# Reading a nanobody interface on an HPt domain

The surface this nanobody covers is a largely helical face of an HPt domain-containing protein from Burkholderiales, where nonpolar side chains lie among charged ones. Everything said here about structures and binding comes from computational prediction, with nothing measured.

Target sequence: MHYDPREALERIDNDTDLLAMLIKVFIKECPNYIGKLQTACDRQDLSALGDAAHNVKGASAAIGFEDCRSLAEELEVTCRQSGVKSISHFENSTARLIEILNTCETPLNDWAKKNRA

Starting nanobody sequence: QVQLVESGGGLVQAGGSLRLSCAASGASGSLSVMTWFRQAPGKEREFVAAVIFRFDLTTYLPSVKGRFTISRDNAKNTVYLQMSSLKPEDTAVYYCGGDENYFSIIYKNPAYWGQGTQVTVSS

This is the structural model for those sequences.
């Protein structure tokens, strides 16, 4: 996994301490994001699943975590579309997003450590 | 609705101290983050300090780190900015912001704003 938050840094005048704090907040929220995604998926509640994905998309965008943002967007869009979708498609998409959330701590923290002032 | 009211601004000599307060009222229990911003004449609004309530995390603009301290009195629904070793460059209108969304500080656009309080540091 590669993390390059250049654009997010530009929005905050290259304040690397602020971005590092937001990364820490994101990591601490990951269990909550995962819990909501898993619960919505288990209940086959596509409205709740889409809302949970939307929240992860916004948080990921704010810190420039593009790999996570794009997976969350894909899931959100799928949940909002009408039409026939297999439950295994939503389960696979949700599992992919949960996996990145479960494994993001080390690469995100590595960036934060390298770029502290 | 949440209302934020700043106080504690004023005129101070360089090297001096001030404590700003931001009192939150209304539905303030929904807030997750409170932030101080400042804006000097002719300059863009600048992030100064934030506190994330759930994790008790704080962060500061690099130029104020070590001189300013943000703190929270949960019993009074109030956040403080203790400013020490003030410099003429710290002169600005200081604004308190609040939001339910932790990430609002990266966009400098919290859902709730106070009216601002003037801090003037003379040399």
């Amino acid at each position: 996994m590669h993390y390059d938050p250049r654009e997010a840094l530009e929005r905050i005048d290259n304040d690397t301490d602020l971005l590092a704090m937001l990364i820490k907040v994101f990591i601490k929220e990951c269990p909550n994001y995962i819990g909501k995604l898993q619960t919505a998926c288990d209940r086959q509640d596509l409205s709740a699943l889409g809302d949970a994905a939307h929240n992860v998309k916004g948080a990921s965008a704010a810190i420039g975590f593009e790999d996570c943002r794009s997976l969350a967007e894909e899931l959100e869009v799928t949940c909002r579309q009408s039409g026939v979708k297999s439950i295994s498609h939503f389960e696979n998409s949700t599992a992919r997003l949960i996996e990145i959330l479960n494994t993001c701590e080390t690469p995100l923290n590595d960036w934060a450590k390298k770029n502290r002032a | 609705q949440v209302q934020l009211v700043e106080s504690g601004g004023g005129l101070v000599q360089a090297g001096g101290s001030l404590r700003l307060s931001c009192a939150a009222s209304g539905a303030s229990g929904s807030l997750s983050v409170m932030t101080w911003f400042r804006q000097a004449p002719g300059k863009e609004r600048e992030f100064v300090a934030a506190v994330i309530f759930r994790f008790d995390l704080t962060t500061y603009l690099p130029s104020v780190k070590g001189r300013f301290t943000i703190s929270r009195d949960n019993a009074k629904n109030t956040v403080y900015l203790q400013m020490s070793s003030l410099k003429p460059e710290d002169t600005a209108v200081y604004y308190c912001g609040g939001d339910e969304n932790y990430f609002s500080i990266i966009y400098k656009n919290p859902a709730y704003w106070g009216q601002g309080t003037q801090v003037t540091v003379s040399s």

Residues are numbered sequentially along each chain, without an antibody numbering scheme. At the start, the nanobody's CDR2 loop lies over target M21, K24, V25, K28 and E29. Its CDR3 loop reaches target I12, L18, L22, V25, F26, E29, A59, A62 and I63. Nanobody R54, K65 and K108 form salt bridges with target E29, D17 and D13, respectively.

All mutations are in the nanobody. Each mutant is built from and compared with the template, the best design up to that point.

## S32R

What happens when a CDR1 serine becomes a long, positively charged arginine?

S32R is predicted to improve binding. Neither side chain keeps a consistent contact with the target, and nanobody Y102 loses its hydrogen bond to target E29, so the contacts do not explain the gain. This mutant becomes the template.

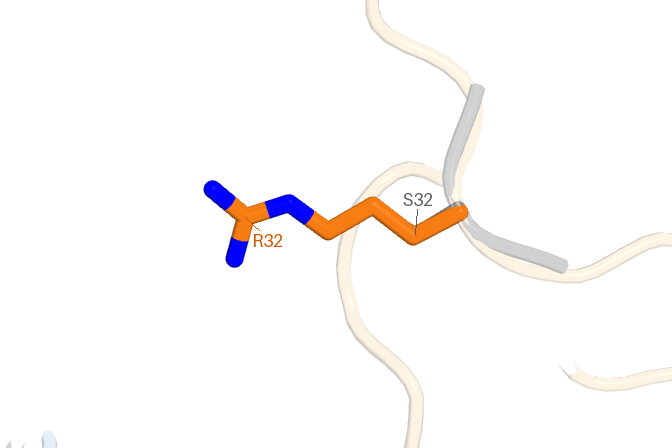
S32R, with the old side chain in gray and the new one in orange; target residues, blue in these close-ups, are too distant to be drawn here. Dashes in these pictures mark polar contacts in a single prediction; the text counts only contacts that most of the models share.

## T59M, I105Y and K108Y

How does the nanobody respond to methionine in CDR2 and two tyrosines in CDR3?

The combination is predicted to impair binding severely. In the template, T59 rests against target L18 and M21, I105 meets target L18 and L22, and K108 pairs with target D13. The mutant cannot be placed reliably on the target. Crowding around L18 or loss of the positive charge could contribute, but no single mutation can be blamed.

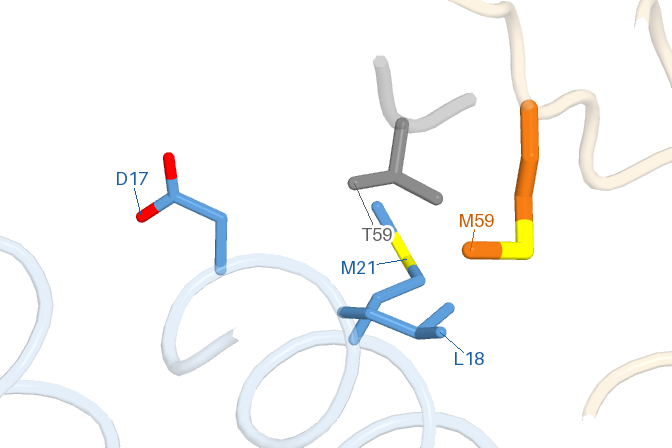
T59M, with target D17, L18 and M21.

## F55Y

What does adding a hydroxyl to this CDR2 ring do?

F55Y is predicted to improve binding. Phenylalanine lies against target V25, K28 and E29. Tyrosine gives up V25 but stays against the other two, adding hydrogen bonds to E29 and the backbone of K28. Nanobody L57 also gains contact with K28.

Tyrosine probably suits this charged patch because its ring can cover the hydrocarbon parts of lysine and glutamate while its hydroxyl finds a polar partner. Y55 joins the template.

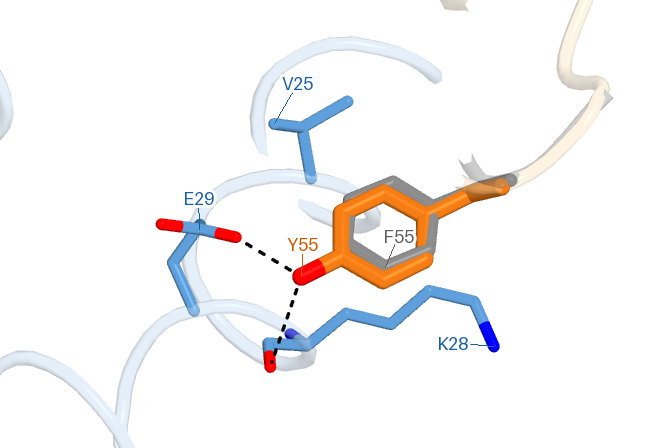
F55Y, with target V25, K28 and E29.

## Y102P

What follows from exchanging a CDR3 tyrosine for proline?

Here the change is predicted to impair binding. Tyrosine touches target V25 and E29, whereas the compact proline reaches only V25. Nanobody Y55 picks up V25, but L57 loses target K28 and I106 loses target L22. The cost may involve these wider shifts as well as the missing ring. The template keeps Y102.

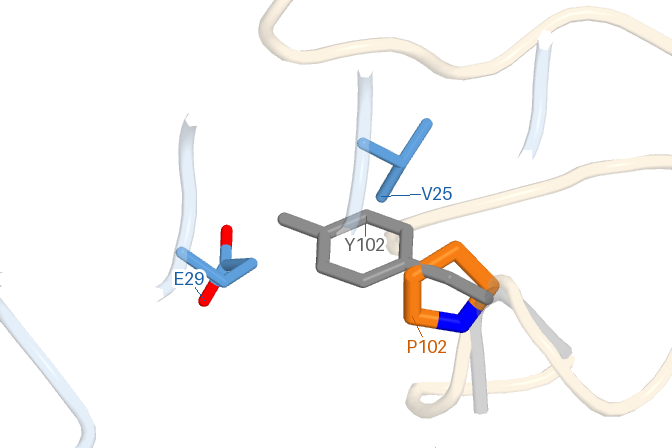
Y102P, with target V25 and E29.

## T59R, Y102F and F103L

What is the effect of arginine in CDR2 together with two nonpolar replacements in CDR3?

This mutant is predicted to impair binding greatly. The template's T59 contacts target L18 and M21, Y102 contacts V25 and E29, and F103 occupies a hydrophobic patch formed by L22, F26, A59, A62 and I63. No trustworthy arrangement of the mutant complex emerges. Leucine may underfill that patch, and arginine may sit poorly beside nonpolar residues, but their effects cannot be separated.

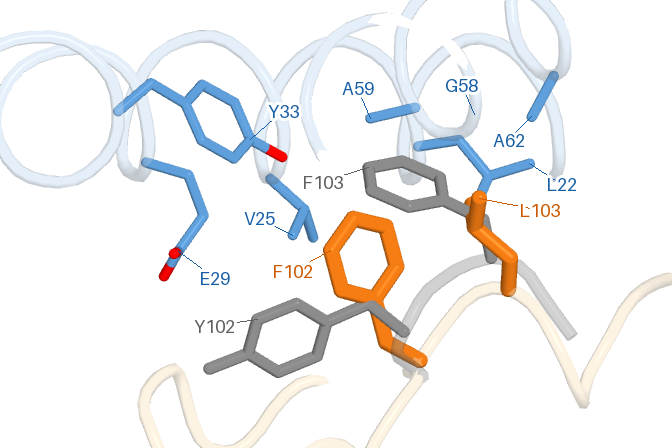
F103L and Y102F, with target L22, V25, E29, Y33, G58, A59 and A62.

## L57Y, T58V and Y107M

How do two neighboring CDR2 mutations fare alongside methionine in CDR3?

Together they are predicted to impair binding sharply. Y57 retains leucine's contacts with target M21, K24 and K28 and adds V25. The faint contacts of T58 with target M21 and of Y107 with target A62 disappear. Nanobody Y55 gains target V25 and stops resting against E29.

These modest shifts do not readily account for so large a loss, and the mutations are not retained.

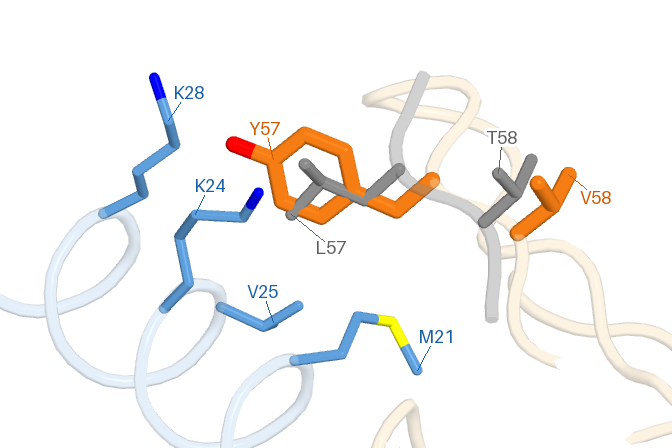
L57Y and T58V, with target M21, K24, V25 and K28.

## I52V and I106V

What comes of shortening one isoleucine in CDR2 and another in CDR3?

The pair is predicted to improve binding. V52 still contacts target M21 and V25. V106 keeps target I12 and A62 but no longer reaches L22. Valine preserves isoleucine's branched, nonpolar character with one carbon fewer, which may let the loops settle more comfortably. Either mutation or both could be responsible, and both enter the template.

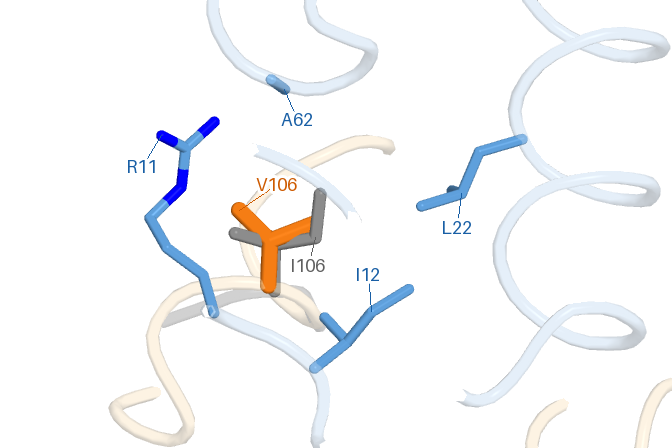
I106V, with target R11, I12, L22 and A62.

## V52L, Y102L and F103Y

What happens with leucines at 52 and 102 and a hydroxyl on the ring at 103?

These mutations are predicted to impair binding by a wide margin. L52 keeps target M21 and V25, while L102 keeps E29 but loses V25. Y103 hydrogen-bonds to target Y33 and the backbone of F26, yet loses phenylalanine's nonpolar contacts with F26 and I63.

Elsewhere, nanobody R54 gains a salt bridge to target E29 and Y55 touches V25. However, framework F47 leaves target L18, and Y55 loses its bond to the K28 backbone. The new polar contacts apparently do not make up for the disturbed fit.

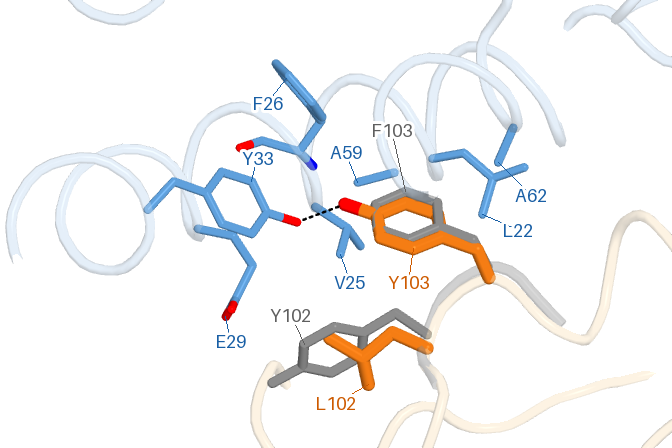
F103Y and Y102L, with target L22, V25, F26, E29, Y33, A59 and A62.

## Y102L and F103Y

How do the same CDR3 mutations behave when position 52 remains valine?

They are predicted to impair binding, though less severely. L102 keeps both target V25 and E29. Y103 hydrogen-bonds to target Y33 but loses L22, F26 and I63. Nanobody V106 loses target A62, while R32 gains a salt bridge to E29 and L57 gains V25.

The hydroxyl may draw the ring away from its hydrophobic seat, although Y102L could share the blame. Since the previous mutant differs only by V52L, leucine at 52 appears to add a penalty of its own. The template is unchanged.

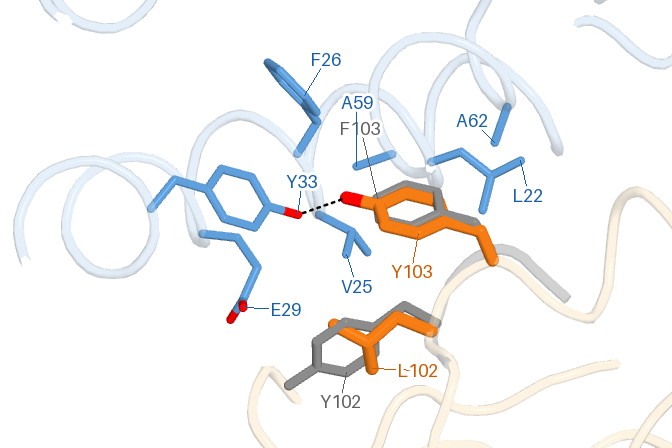
F103Y and Y102L, with target L22, V25, F26, E29, Y33, A59 and A62.

## Y102P alongside V52 and V106

What does proline at 102 do now that the template carries both valines?

This time Y102P is predicted to leave binding about the same. Proline again keeps target V25 and loses E29. Now, however, nanobody R54 forms a salt bridge with E29, and both Y55 and L57 gain V25. These contacts may compensate, suggesting that the value of tyrosine depends on its surroundings. With no gain from the change, Y102 stays.

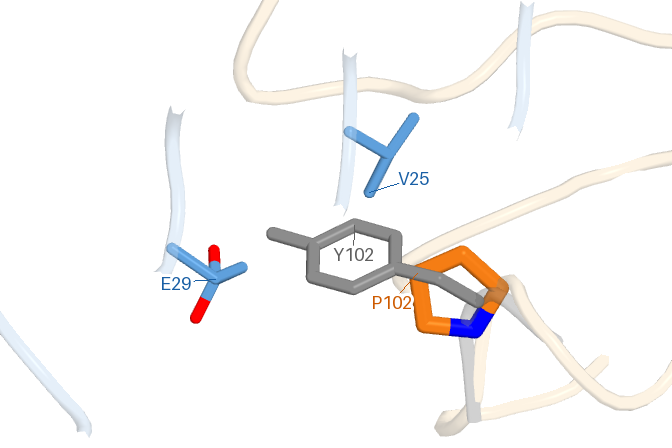
Y102P, with target V25 and E29.

## V52M, L57T and V106M

What results from replacing both valines with methionine and a CDR2 leucine with threonine?

The set is predicted to impair binding. M106 extends beyond target I12 and A62 to A8, L19 and L22, with a backbone hydrogen bond to R11. M52 keeps target M21 but trades V25 for L22, and T57 keeps only M21, losing K24 and K28.

Nanobody Y55 loses its bond to the target K28 backbone and gains V25, while R32 pairs with E29 and Y107 meets A62. Thinner CDR2 coverage may outweigh the extra reach of M106, but the individual effects are unknown.

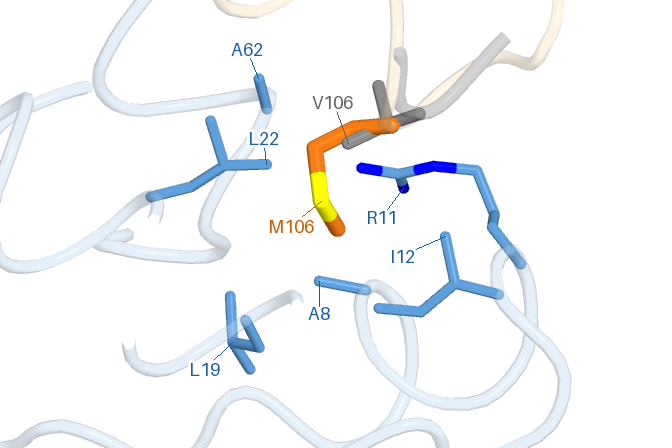
V106M, with target A8, R11, I12, L19, L22 and A62.

## Y55I, F103P and K108Q

How does the design respond to isoleucine in CDR2 with proline and glutamine in CDR3?

This trio is predicted to impair binding drastically. It removes the Y55 hydrogen bonds to target K28 and E29, the F103 ring from the patch around target F26 and A62, and the charge that pairs K108 with target D13. The mutant's position on the target is too uncertain to describe new contacts. Any of these losses could contribute.

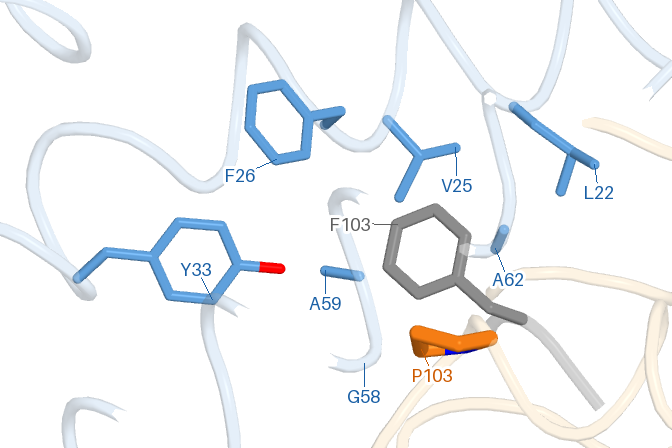
F103P, with target L22, V25, F26, Y33, G58, A59 and A62.

## T58M

What difference does a longer, nonpolar side chain make at this CDR2 position?

T58M is predicted to have little effect on binding. Threonine and methionine both merely graze target M21, so the added length seems to find nothing useful to cover. The template keeps T58.

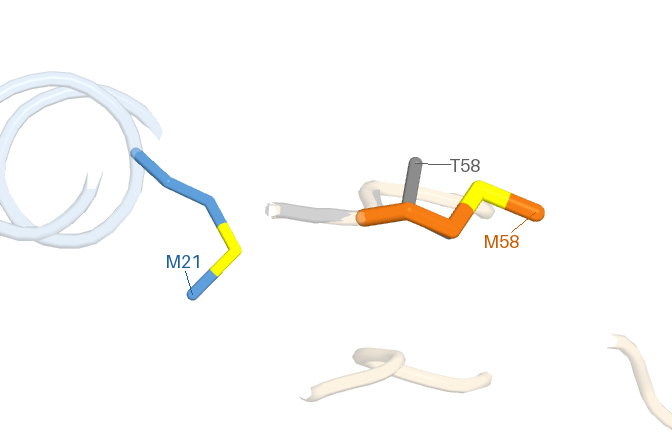
T58M, with target M21.

## Y55D

What happens when the CDR2 tyrosine becomes a small, negatively charged aspartate?

Y55D alone is predicted to impair binding substantially. Aspartate touches target K28 and forms a salt bridge with it, but tyrosine's contact with E29 and its hydrogen bonds are gone. Nanobody R54 gains contact with K28, a hydrogen bond to its backbone and a salt bridge to E29, without rescuing the mutant.

Exposed salt bridges compete with water and probably cannot replace the ring's broad coverage. Aspartate may also be repelled by nearby E29. Y55 stays.

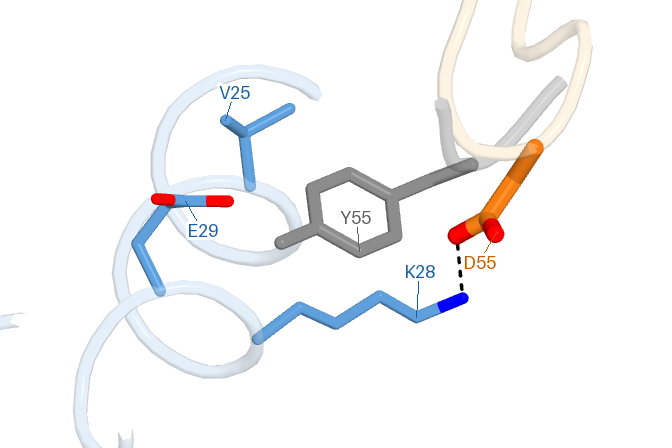
Y55D, with target V25, K28 and E29.

## Y102S and F103W

What follows when one CDR3 ring is removed and its neighbor enlarged?

The two mutations are predicted to impair binding. S102 loses tyrosine's contacts with target V25 and E29. W103 retains target L22, V25, F26, A59 and A62 but misses I63. Framework F47 loses target L18, while nanobody R54 pairs with E29 and both Y55 and L57 gain V25.

Tryptophan may fit the patch less well than phenylalanine, or serine may be responsible. Neither is kept.

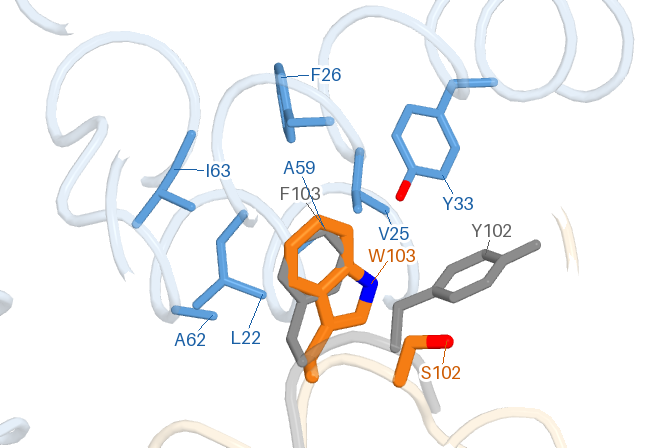
F103W and Y102S, with target L22, V25, F26, Y33, A59, A62 and I63.

## V33I, F53P and P110I

What is the result of enlarging a CDR1 valine, adding proline to CDR2 and removing one from CDR3?

This combination is predicted to improve binding. None of the original residues contacts the target consistently, and of the replacements only I33 brushes target M21. Nanobody T59 gains hydrogen bonds to the backbone of target D17 and L18, and L57 gains V25. Meanwhile, F47 loses target L18 and Y55 loses its bond to the K28 backbone.

Because proline restricts the backbone, a change in loop shape is a plausible cause, though no single mutation can be credited. All three enter the template.

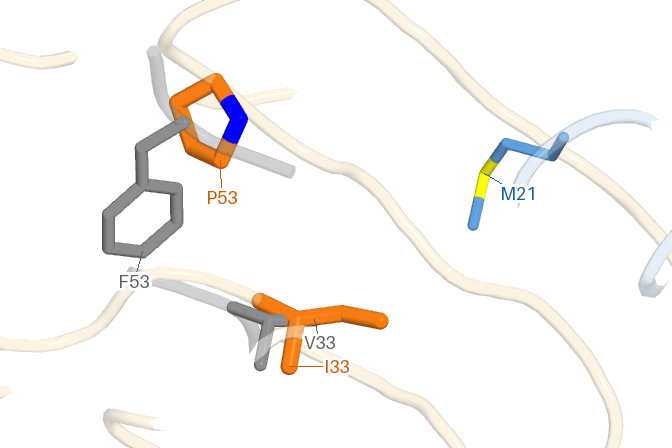
V33I and F53P, with target M21.

## S28T and T58I

How do slightly bulkier side chains in CDR1 and CDR2 affect the design?

They are predicted to leave binding essentially unchanged. Position 28 has no persistent target contact either way, and I58 only skims target M21, as threonine does. Nanobody T59 loses its bond to the target L18 backbone and K108 loses its salt bridge to D13, with no clear cost. The template stands.

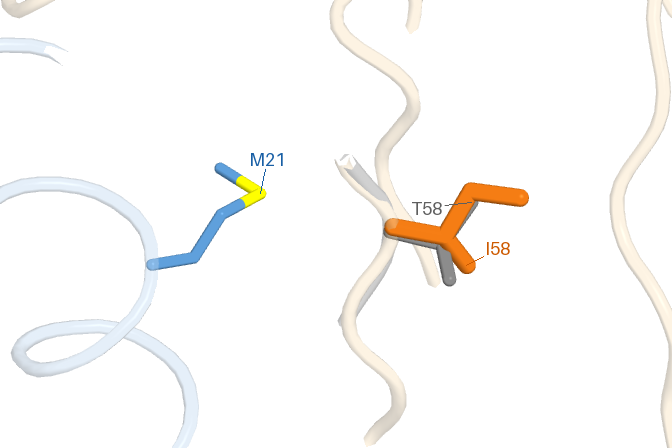
T58I, with target M21.

## The resulting nanobody

The best design carries S32R, V33I, I52V, F53P, F55Y, I106V and P110I. It is predicted to bind far better than the starting nanobody, and its interface is modelled with confidence.

Final sequence: QVQLVESGGGLVQAGGSLRLSCAASGASGSLRIMTWFRQAPGKEREFVAAVVPRYDLTTYLPSVKGRFTISRDNAKNTVYLQMSSLKPEDTAVYYCGGDENYFSIVYKNIAYWGQGTQVTVSS

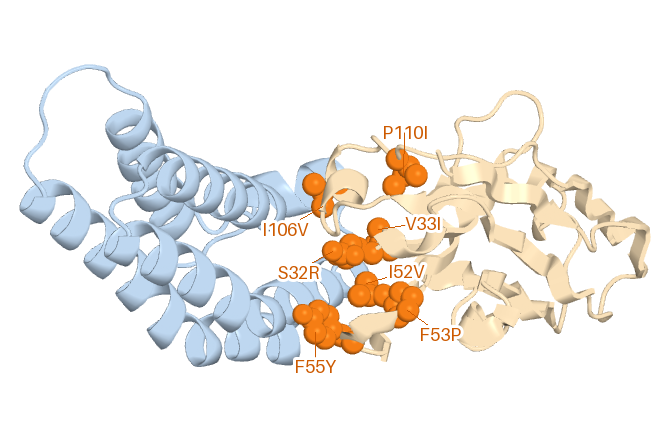
The whole final complex, with the target in pale blue, the nanobody in pale orange and side chains that differ from the start as orange spheres.

## What this target wants from a binder

The predictions favor nonpolar coverage of the helical face, bordered by polar contacts. Nanobody F103 fills the patch of target L22, V25, F26, A59, A62 and I63, and every mutant replacing it fares worse, though each carries other mutations too. At 55, tyrosine is preferred for covering target K28 and E29 and hydrogen-bonding to E29.

Compact valines are favored as a pair at 52, against target M21 and V25, and at 106, against I12 and A62. Nanobody L57 and I105 extend the nonpolar coverage, while T59 adds hydrogen bonds to the backbone of target D17 and L18. Nanobody K65 and K108 pair with target D17 and D13, although the latter bridge seems dispensable. Tyrosine is the safest choice at 102, and position 58 shows little preference among threonine, methionine and isoleucine.

The predictions argue against aspartate at 55, longer side chains at 52, and giving up close nonpolar fit merely to add a hydrogen bond or salt bridge.